Interviewer: How does a nanobody grip a surface crowded with acidic side chains, when those groups are already comfortable in water? That is the problem posed by this site on a DUF1488 domain-containing protein from Sphingomonas.

The target sequence is: MAAPQLEIDDTTLFDNLDDRQVEFDGRVDGEDYQFAVQYSVIEALSGSQPDGDAEASFRRYRDPIEHAALTALAKGPDRPIIVISESDLDQEARA

The starting nanobody is: DVQLQASGGGSVQAGGSLRLSCVASQNISTFYYMGWYRQVPGSQRERVALIKGDGASYAGSVEGRFTISRDNAKNSIYLQMNNLKPEDSAVYYCRAKTSSDYWGQGTQVTVSS

Designer: The structures and binding outcomes here all come from computation, and none is measured. Numbering runs sequentially along each chain, with no antibody scheme.

The site includes a helical stretch around target Thr11 and Thr12 and strands carrying Phe14, Glu23 and Asp25. The nanobody meets it with its three CDR loops, plus framework Tyr37 and Arg47.

Interviewer: Would p.Lys52Ile make the binder hold on more firmly?

Designer: No, far less firmly, by prediction. Binder Lys52, in CDR2, lies against target Phe14 and forms a salt bridge with Glu23. Isoleucine keeps hydrocarbon but loses reach and charge, and no reliable complex emerges. The charge pairing probably matters, so the starting design stays.

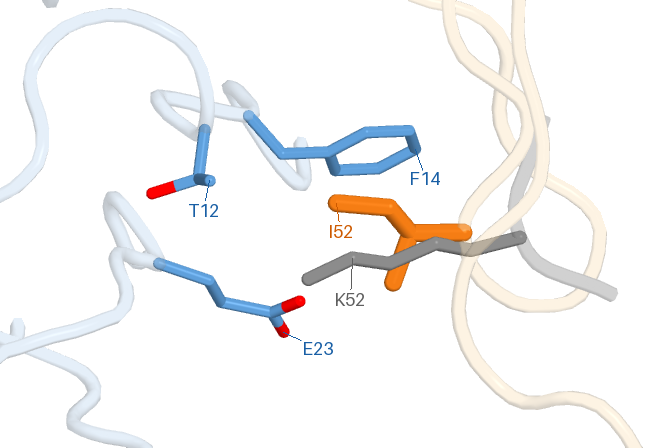
The p.Lys52Ile substitution overlaid on the earlier pose near target Thr12, Phe14 and Glu23, with the old side chain gray, the new one orange and target residues blue. Only one of the repeated predictions is pictured each time, with dashes for its possible hydrogen bonds; the text counts only contacts that most of the models share.

Interviewer: Is p.Tyr33Phe with p.Arg95Ser an improvement or a regression?

Designer: A large predicted regression. Binder Tyr33, in CDR1, touches and hydrogen-bonds to target Asp25, while Arg95, in CDR3, pairs with target Asp9. The hydroxyl and the charge go together, and the placement becomes uncertain, so I can't assign the blame.

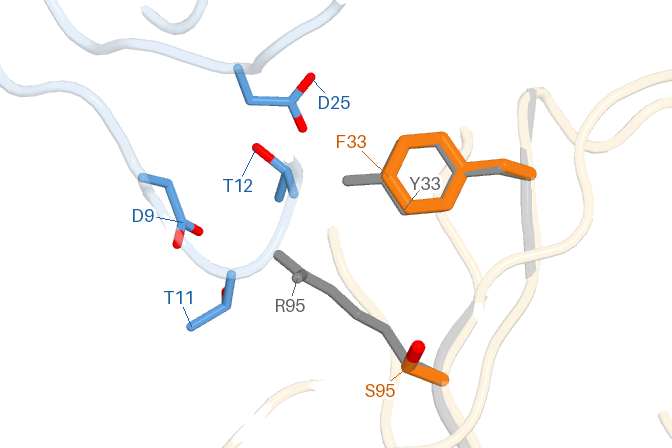
Overlay of p.Tyr33Phe and p.Arg95Ser on the earlier pose, with target Asp9, Thr11, Thr12 and Asp25.

Interviewer: Is p.Leu50Ile bad news for binding?

Designer: No, good news: predicted binding rises, and this becomes the current lead. Either side chain at this CDR2 position rests on target Thr12 and Phe14. Elsewhere, binder Arg95 gains a hydrogen bond to target Thr11, while binder Tyr32 eases off target Gln34. Branching closer to the backbone may seat the binder better while keeping the patch nonpolar.

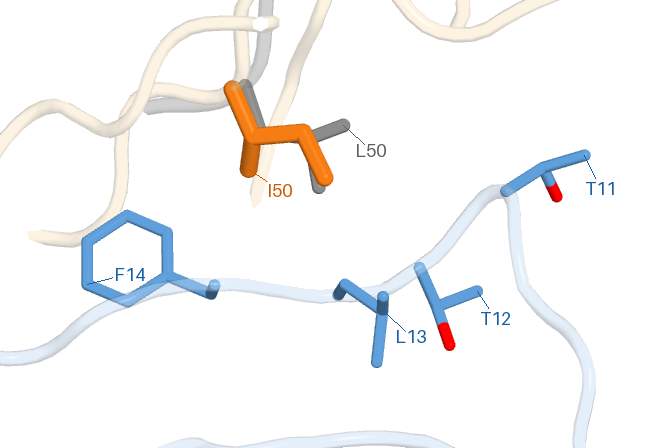
Close-up of p.Leu50Ile with target Thr11, Thr12, Leu13 and Phe14.

Interviewer: Would p.Ala56Pro give a firmer hold?

Designer: No, the modelled hold is much weaker. Binder Ala56, in CDR2, only grazes target Phe14 and Asp15, yet the proline variant finds no dependable pose. Such faint contacts don't explain that. Proline may distort the loop by restricting its backbone.

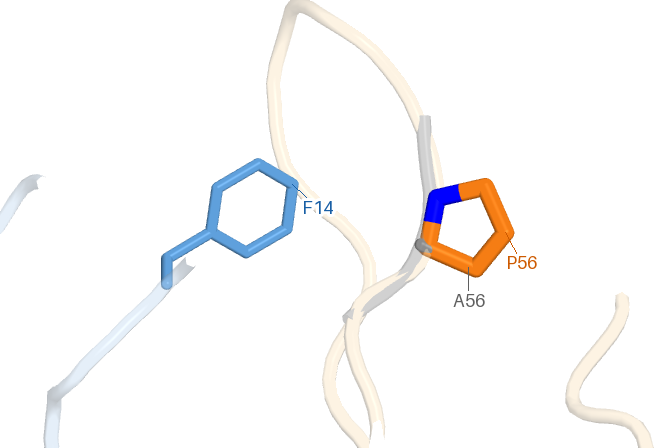
The p.Ala56Pro substitution beside target Phe14, superposed on the earlier pose.

Interviewer: How does p.Ser57Tyr compare with the current lead?

Designer: It is a severe regression in the predictions. In the lead, binder Ser57 of CDR2 touches target Phe14 and hydrogen-bonds to the backbone of Asp15. With tyrosine, the docking is unresolved. A small hydroxyl side chain suits so close an approach, and a ring probably cannot fit.

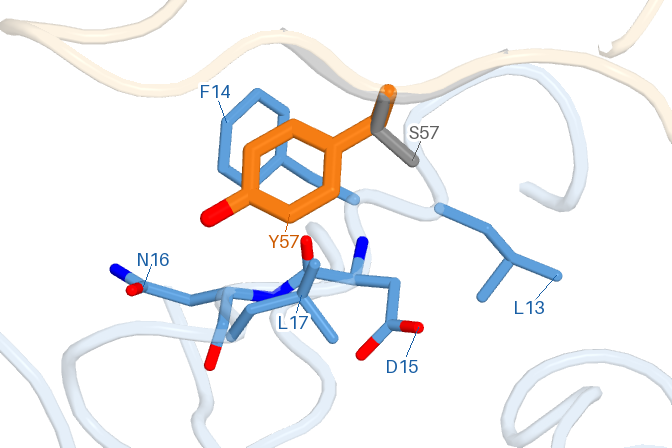
Overlay of p.Ser57Tyr on the earlier pose, alongside target Leu13 through Leu17.

Interviewer: Does p.Lys97Arg spell trouble?

Designer: Yes, predicted binding suffers badly. Binder Lys97, in CDR3, just brushes target Asp25. Arginine preserves the charge but yields no trustworthy complex. The contacts offer no explanation, though the result shows that matching charge doesn't make a swap safe.

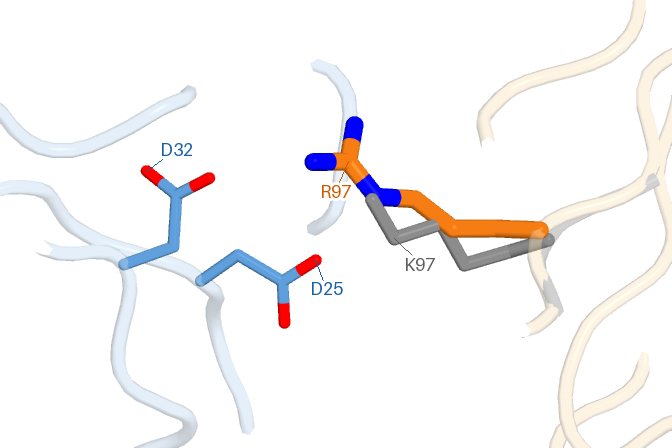
The p.Lys97Arg substitution laid onto the earlier pose, near target Asp25 and Asp32.

Interviewer: Would p.Lys52Trp plus p.Arg95Thr tighten the grip?

Designer: No, the computed grip is far looser. Tryptophan cannot replace binder Lys52's salt bridge to target Glu23. Threonine lacks the charge and length with which binder Arg95 engages target Asp9 and Thr11. No convincing pose remains, and either substitution could be responsible.

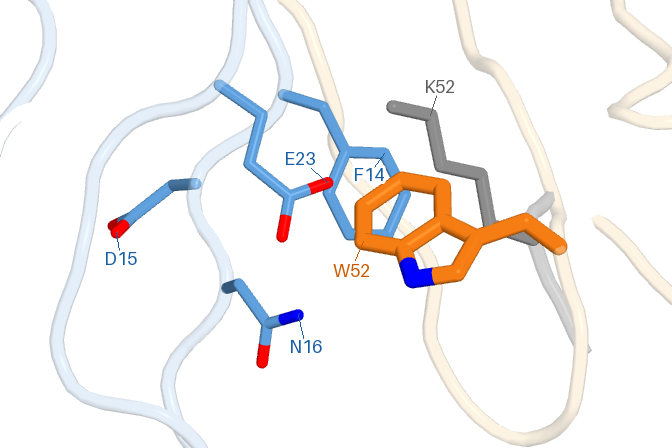
Overlay of p.Lys52Trp on the earlier pose, with target Phe14, Asp15, Asn16 and Glu23.

Interviewer: Is p.Ile50Arg a step forward or back?

Designer: A long step back for predicted binding. Binder Ile50 covers target Thr12 and Phe14, and with arginine the binder has no clear placement. Although the target is acidic overall, this spot seems to need compact hydrocarbon, and burying a charge there would be costly.

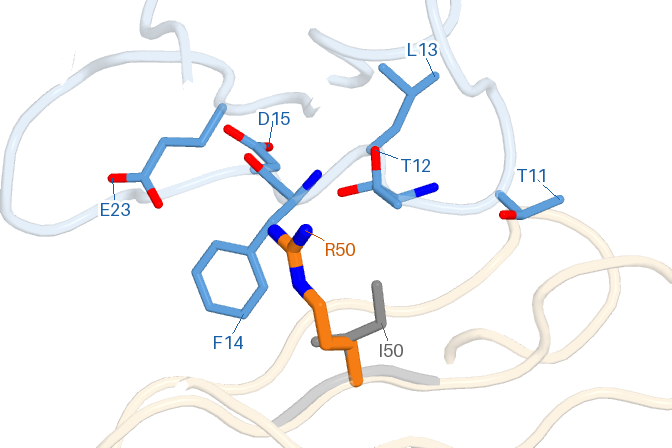
The p.Ile50Arg substitution on the earlier pose, with target Thr11 through Asp15 and Glu23.

Interviewer: Are p.Gly55Thr and p.Arg95Tyr together bad news?

Designer: Yes, modelled binding falls sharply. Binder Gly55, in CDR2, hardly meets target Phe14, whereas binder Arg95 bonds to target Asp9 and Thr11. The variant has no credible pose. Losing the arginine is a plausible cause, but adding a branched side chain at 55 could also hurt.

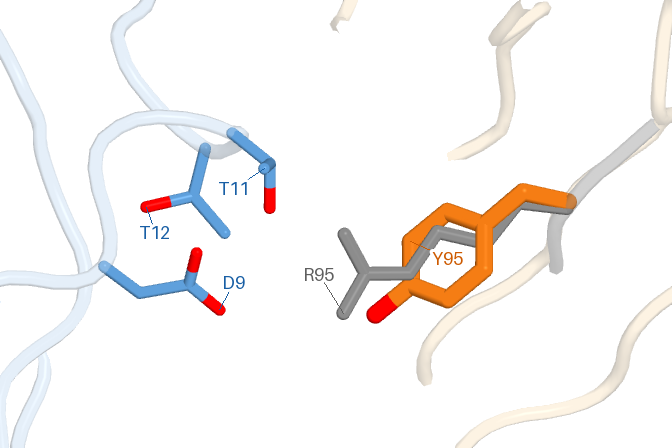
Overlay of p.Arg95Tyr on the earlier pose, near target Asp9, Thr11 and Thr12.

Interviewer: Would the binder hold more firmly with p.Tyr33His and p.Ser57Thr?

Designer: No, much less firmly, according to the prediction. Binder Tyr33 hydrogen-bonds to target Asp25, and binder Ser57 to the backbone of target Asp15. Both replacements can form hydrogen bonds, yet the arrangement becomes uncertain. Histidine's shorter reach or threonine's extra methyl might be the cause.

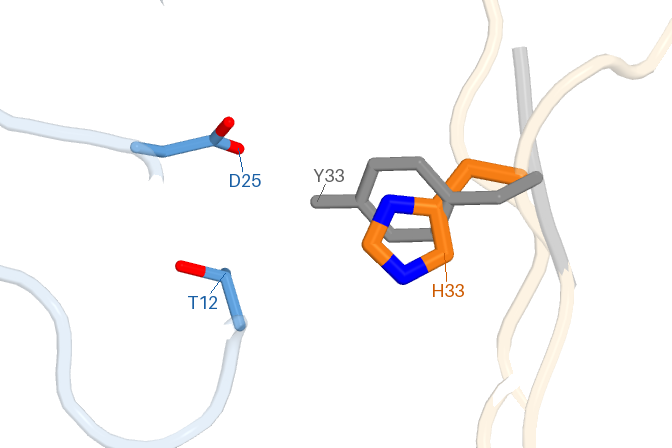
The p.Tyr33His substitution superposed on the earlier pose, with target Thr12 and Asp25.

Interviewer: Does p.Lys52Phe improve on the current lead or fall behind it?

Designer: It falls far behind in predicted binding. A ring could in principle stack on target Phe14, but it offers Glu23 nothing, and no reliable pose appears. As with isoleucine, I infer that nonpolar contact cannot substitute for binder Lys52's combination of chain and charge.

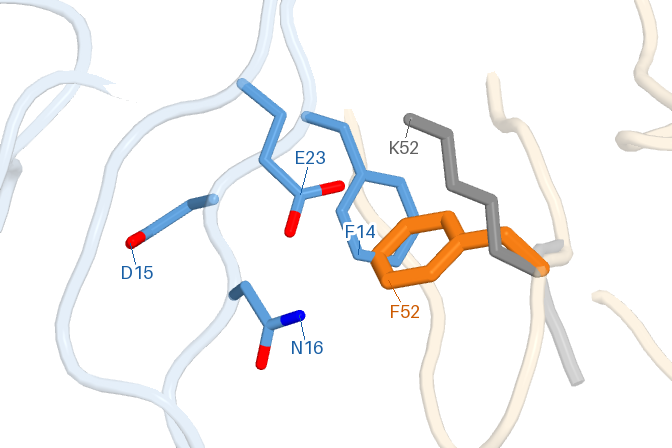
Overlay of p.Lys52Phe on the earlier pose, beside target Phe14, Asp15, Asn16 and Glu23.

Interviewer: Is p.Tyr33Leu with p.Lys52Glu harmful?

Designer: Yes, it is expected to weaken binding greatly. Leucine gives up binder Tyr33's hydrogen bond to target Asp25, and glutamate puts a negative charge where binder Lys52 paired with target Glu23. The docking is again unresolved. Repulsion fits the other results at 52, but this round doesn't isolate it.

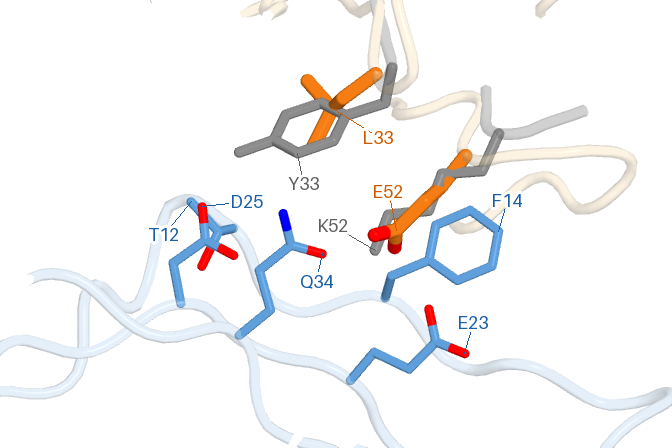
Both p.Lys52Glu and p.Tyr33Leu laid onto the earlier pose, with target Thr12, Phe14, Glu23, Asp25 and Gln34.

Interviewer: Would p.Ala56Ile strengthen the hold?

Designer: No, the predicted hold is far weaker. Binder Ile56 still only skims target Phe14. Meanwhile, binder Arg47 loses its packing against target Thr11, and binder Ile50 comes off target Thr12. The bulk seems to shift the binder without adding useful contact. Like proline, it suggests that this position needs alanine's small, undemanding shape.

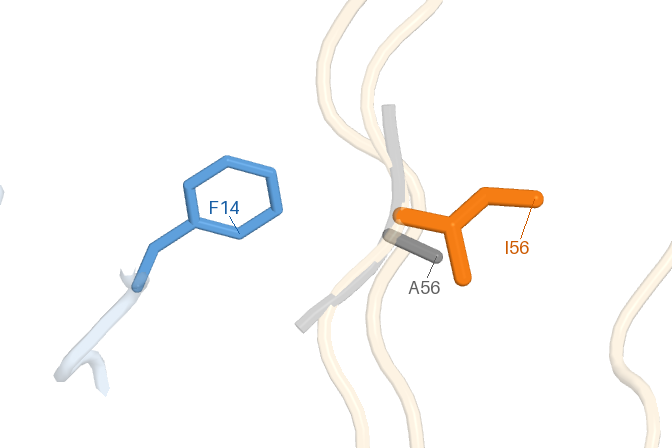
Close-up of p.Ala56Ile next to target Phe14.

Interviewer: Is p.Tyr32Arg with p.Gly55Arg an improvement or a regression?

Designer: A predicted improvement, and both substitutions join Ile50 in the current lead. In CDR1, binder Arg32 settles against target Gln34, which tyrosine scarcely reached. Where glycine only grazed target Phe14, binder Arg55 lies along Phe14, Asn16 and Asp18, hydrogen-bonding to Asn16 and forming a salt bridge with Asp18. Its long, positive side chain suits that acidic loop, although the credit can't be divided between the arginines.

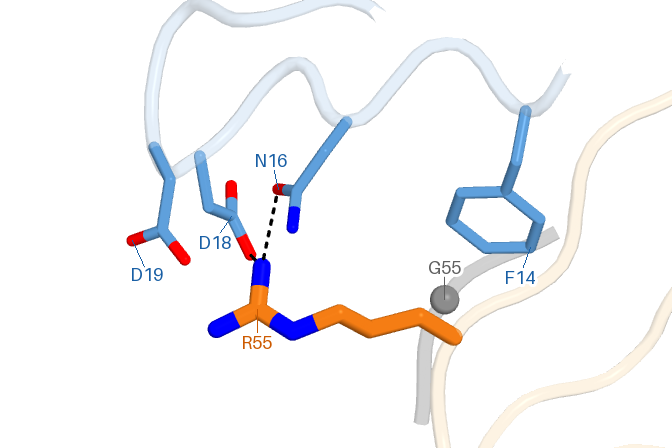
Close-up of p.Gly55Arg with target Phe14, Asn16, Asp18 and Asp19.

Interviewer: Is p.Tyr33Phe on its own bad news?

Designer: No, computed binding rises, and it is carried forward. Binder residue 33 gives up its contact and hydrogen bond with target Asp25 and leans on Thr12 instead. Binder Arg32 now forms a salt bridge with Asp25, while binder Arg47 loses packing against target Thr11.

Removing the hydroxyl may free Asp25 for a charged partner. The second round also had Phe33, but lacked Arg32, Ile50 and Arg55 and removed Arg95, so the benefit may depend on context.

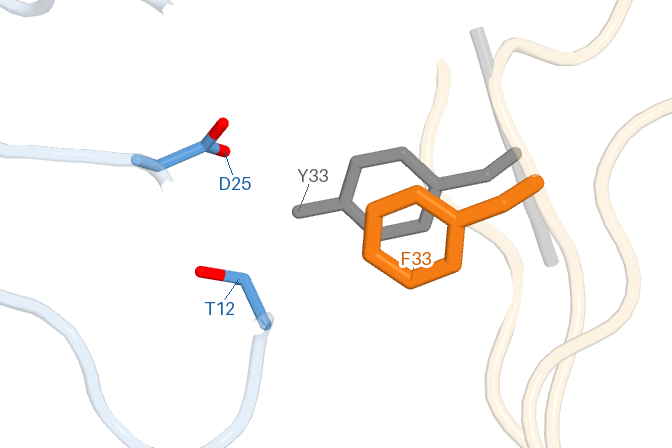
Close-up of p.Tyr33Phe with target Thr12 and Asp25.

Interviewer: Would p.Arg32His with p.Arg55Ser hold the target more firmly?

Designer: No, far less firmly in the prediction. In the lead, binder Arg32 engages target Asp25 and Gln34, and binder Arg55 pairs with target Asp18 and Asp19. The variant adopts a different pose, with binder His32 against target Glu31 and hydrogen-bonded to target Asp32, and binder Ser55 on target Pro80. The arginines probably help fix the orientation, though they again change together.

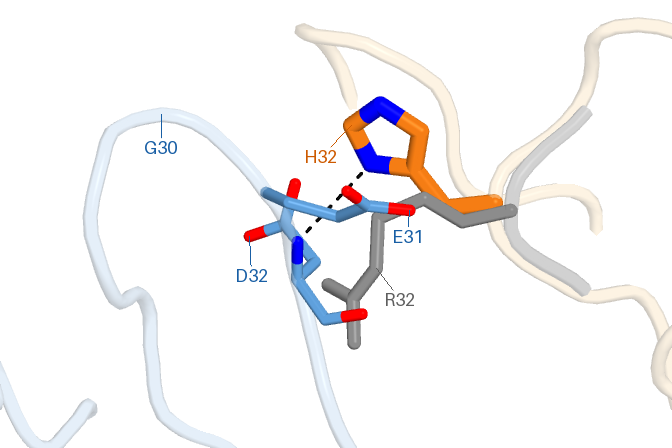
The p.Arg32His substitution near target Gly30, Glu31 and Asp32, with the old binder laid onto the new pose.

Interviewer: Which design comes out best overall?

Designer: The one combining p.Tyr32Arg, p.Tyr33Phe, p.Leu50Ile and p.Gly55Arg. It is predicted to bind far better than the starting nanobody, and its interface is modelled with confidence.

Its sequence is: DVQLQASGGGSVQAGGSLRLSCVASQNISTFRFMGWYRQVPGSQRERVAIIKGDRASYAGSVEGRFTISRDNAKNSIYLQMNNLKPEDSAVYYCRAKTSSDYWGQGTQVTVSS

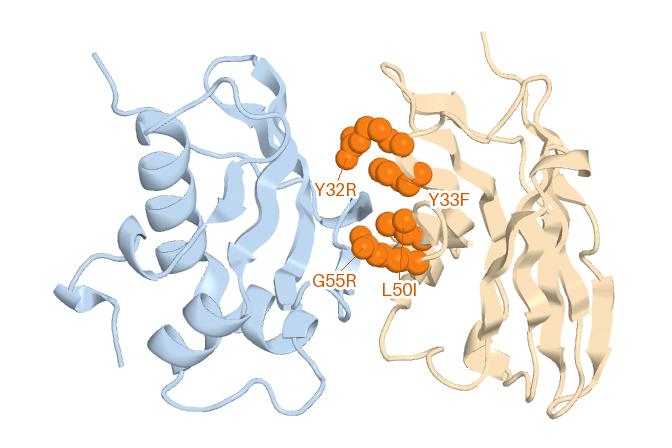
The whole final complex, with the target pale blue, the binder pale orange and side chains that differ from the start as orange spheres.

Interviewer: What does this target want from a binder?

Designer: The predictions favor close nonpolar packing ringed by long positive side chains. Binder Ile50 and Phe33 cover target Thr12, while binder Ile50, Lys52, Arg55 and Ser57 gather around target Phe14. The charges each have partners: binder Arg32 with target Asp25, binder Lys52 with target Glu23, and binder Arg55 with target Asp18 and Asp19.

Binder Tyr37, Arg47 and Ser57 hydrogen-bond to the target backbone at Thr11, Leu13 and Asp15, respectively. Arg47 also pairs with target Glu55, despite sitting near the like-charged Arg59. Binder Arg95 ends up bonded to target Thr11, without its Asp9 salt bridge. It looks worth keeping, though it is never changed alone, and the framework residues are untested.

The predictions argue against a charge at binder position 50, replacing Lys52, proline or bulk at 56, a large ring at 57, and arginine at 97. Positive charge appears to pay where it can reach an acid without disturbing the packing around target Phe14.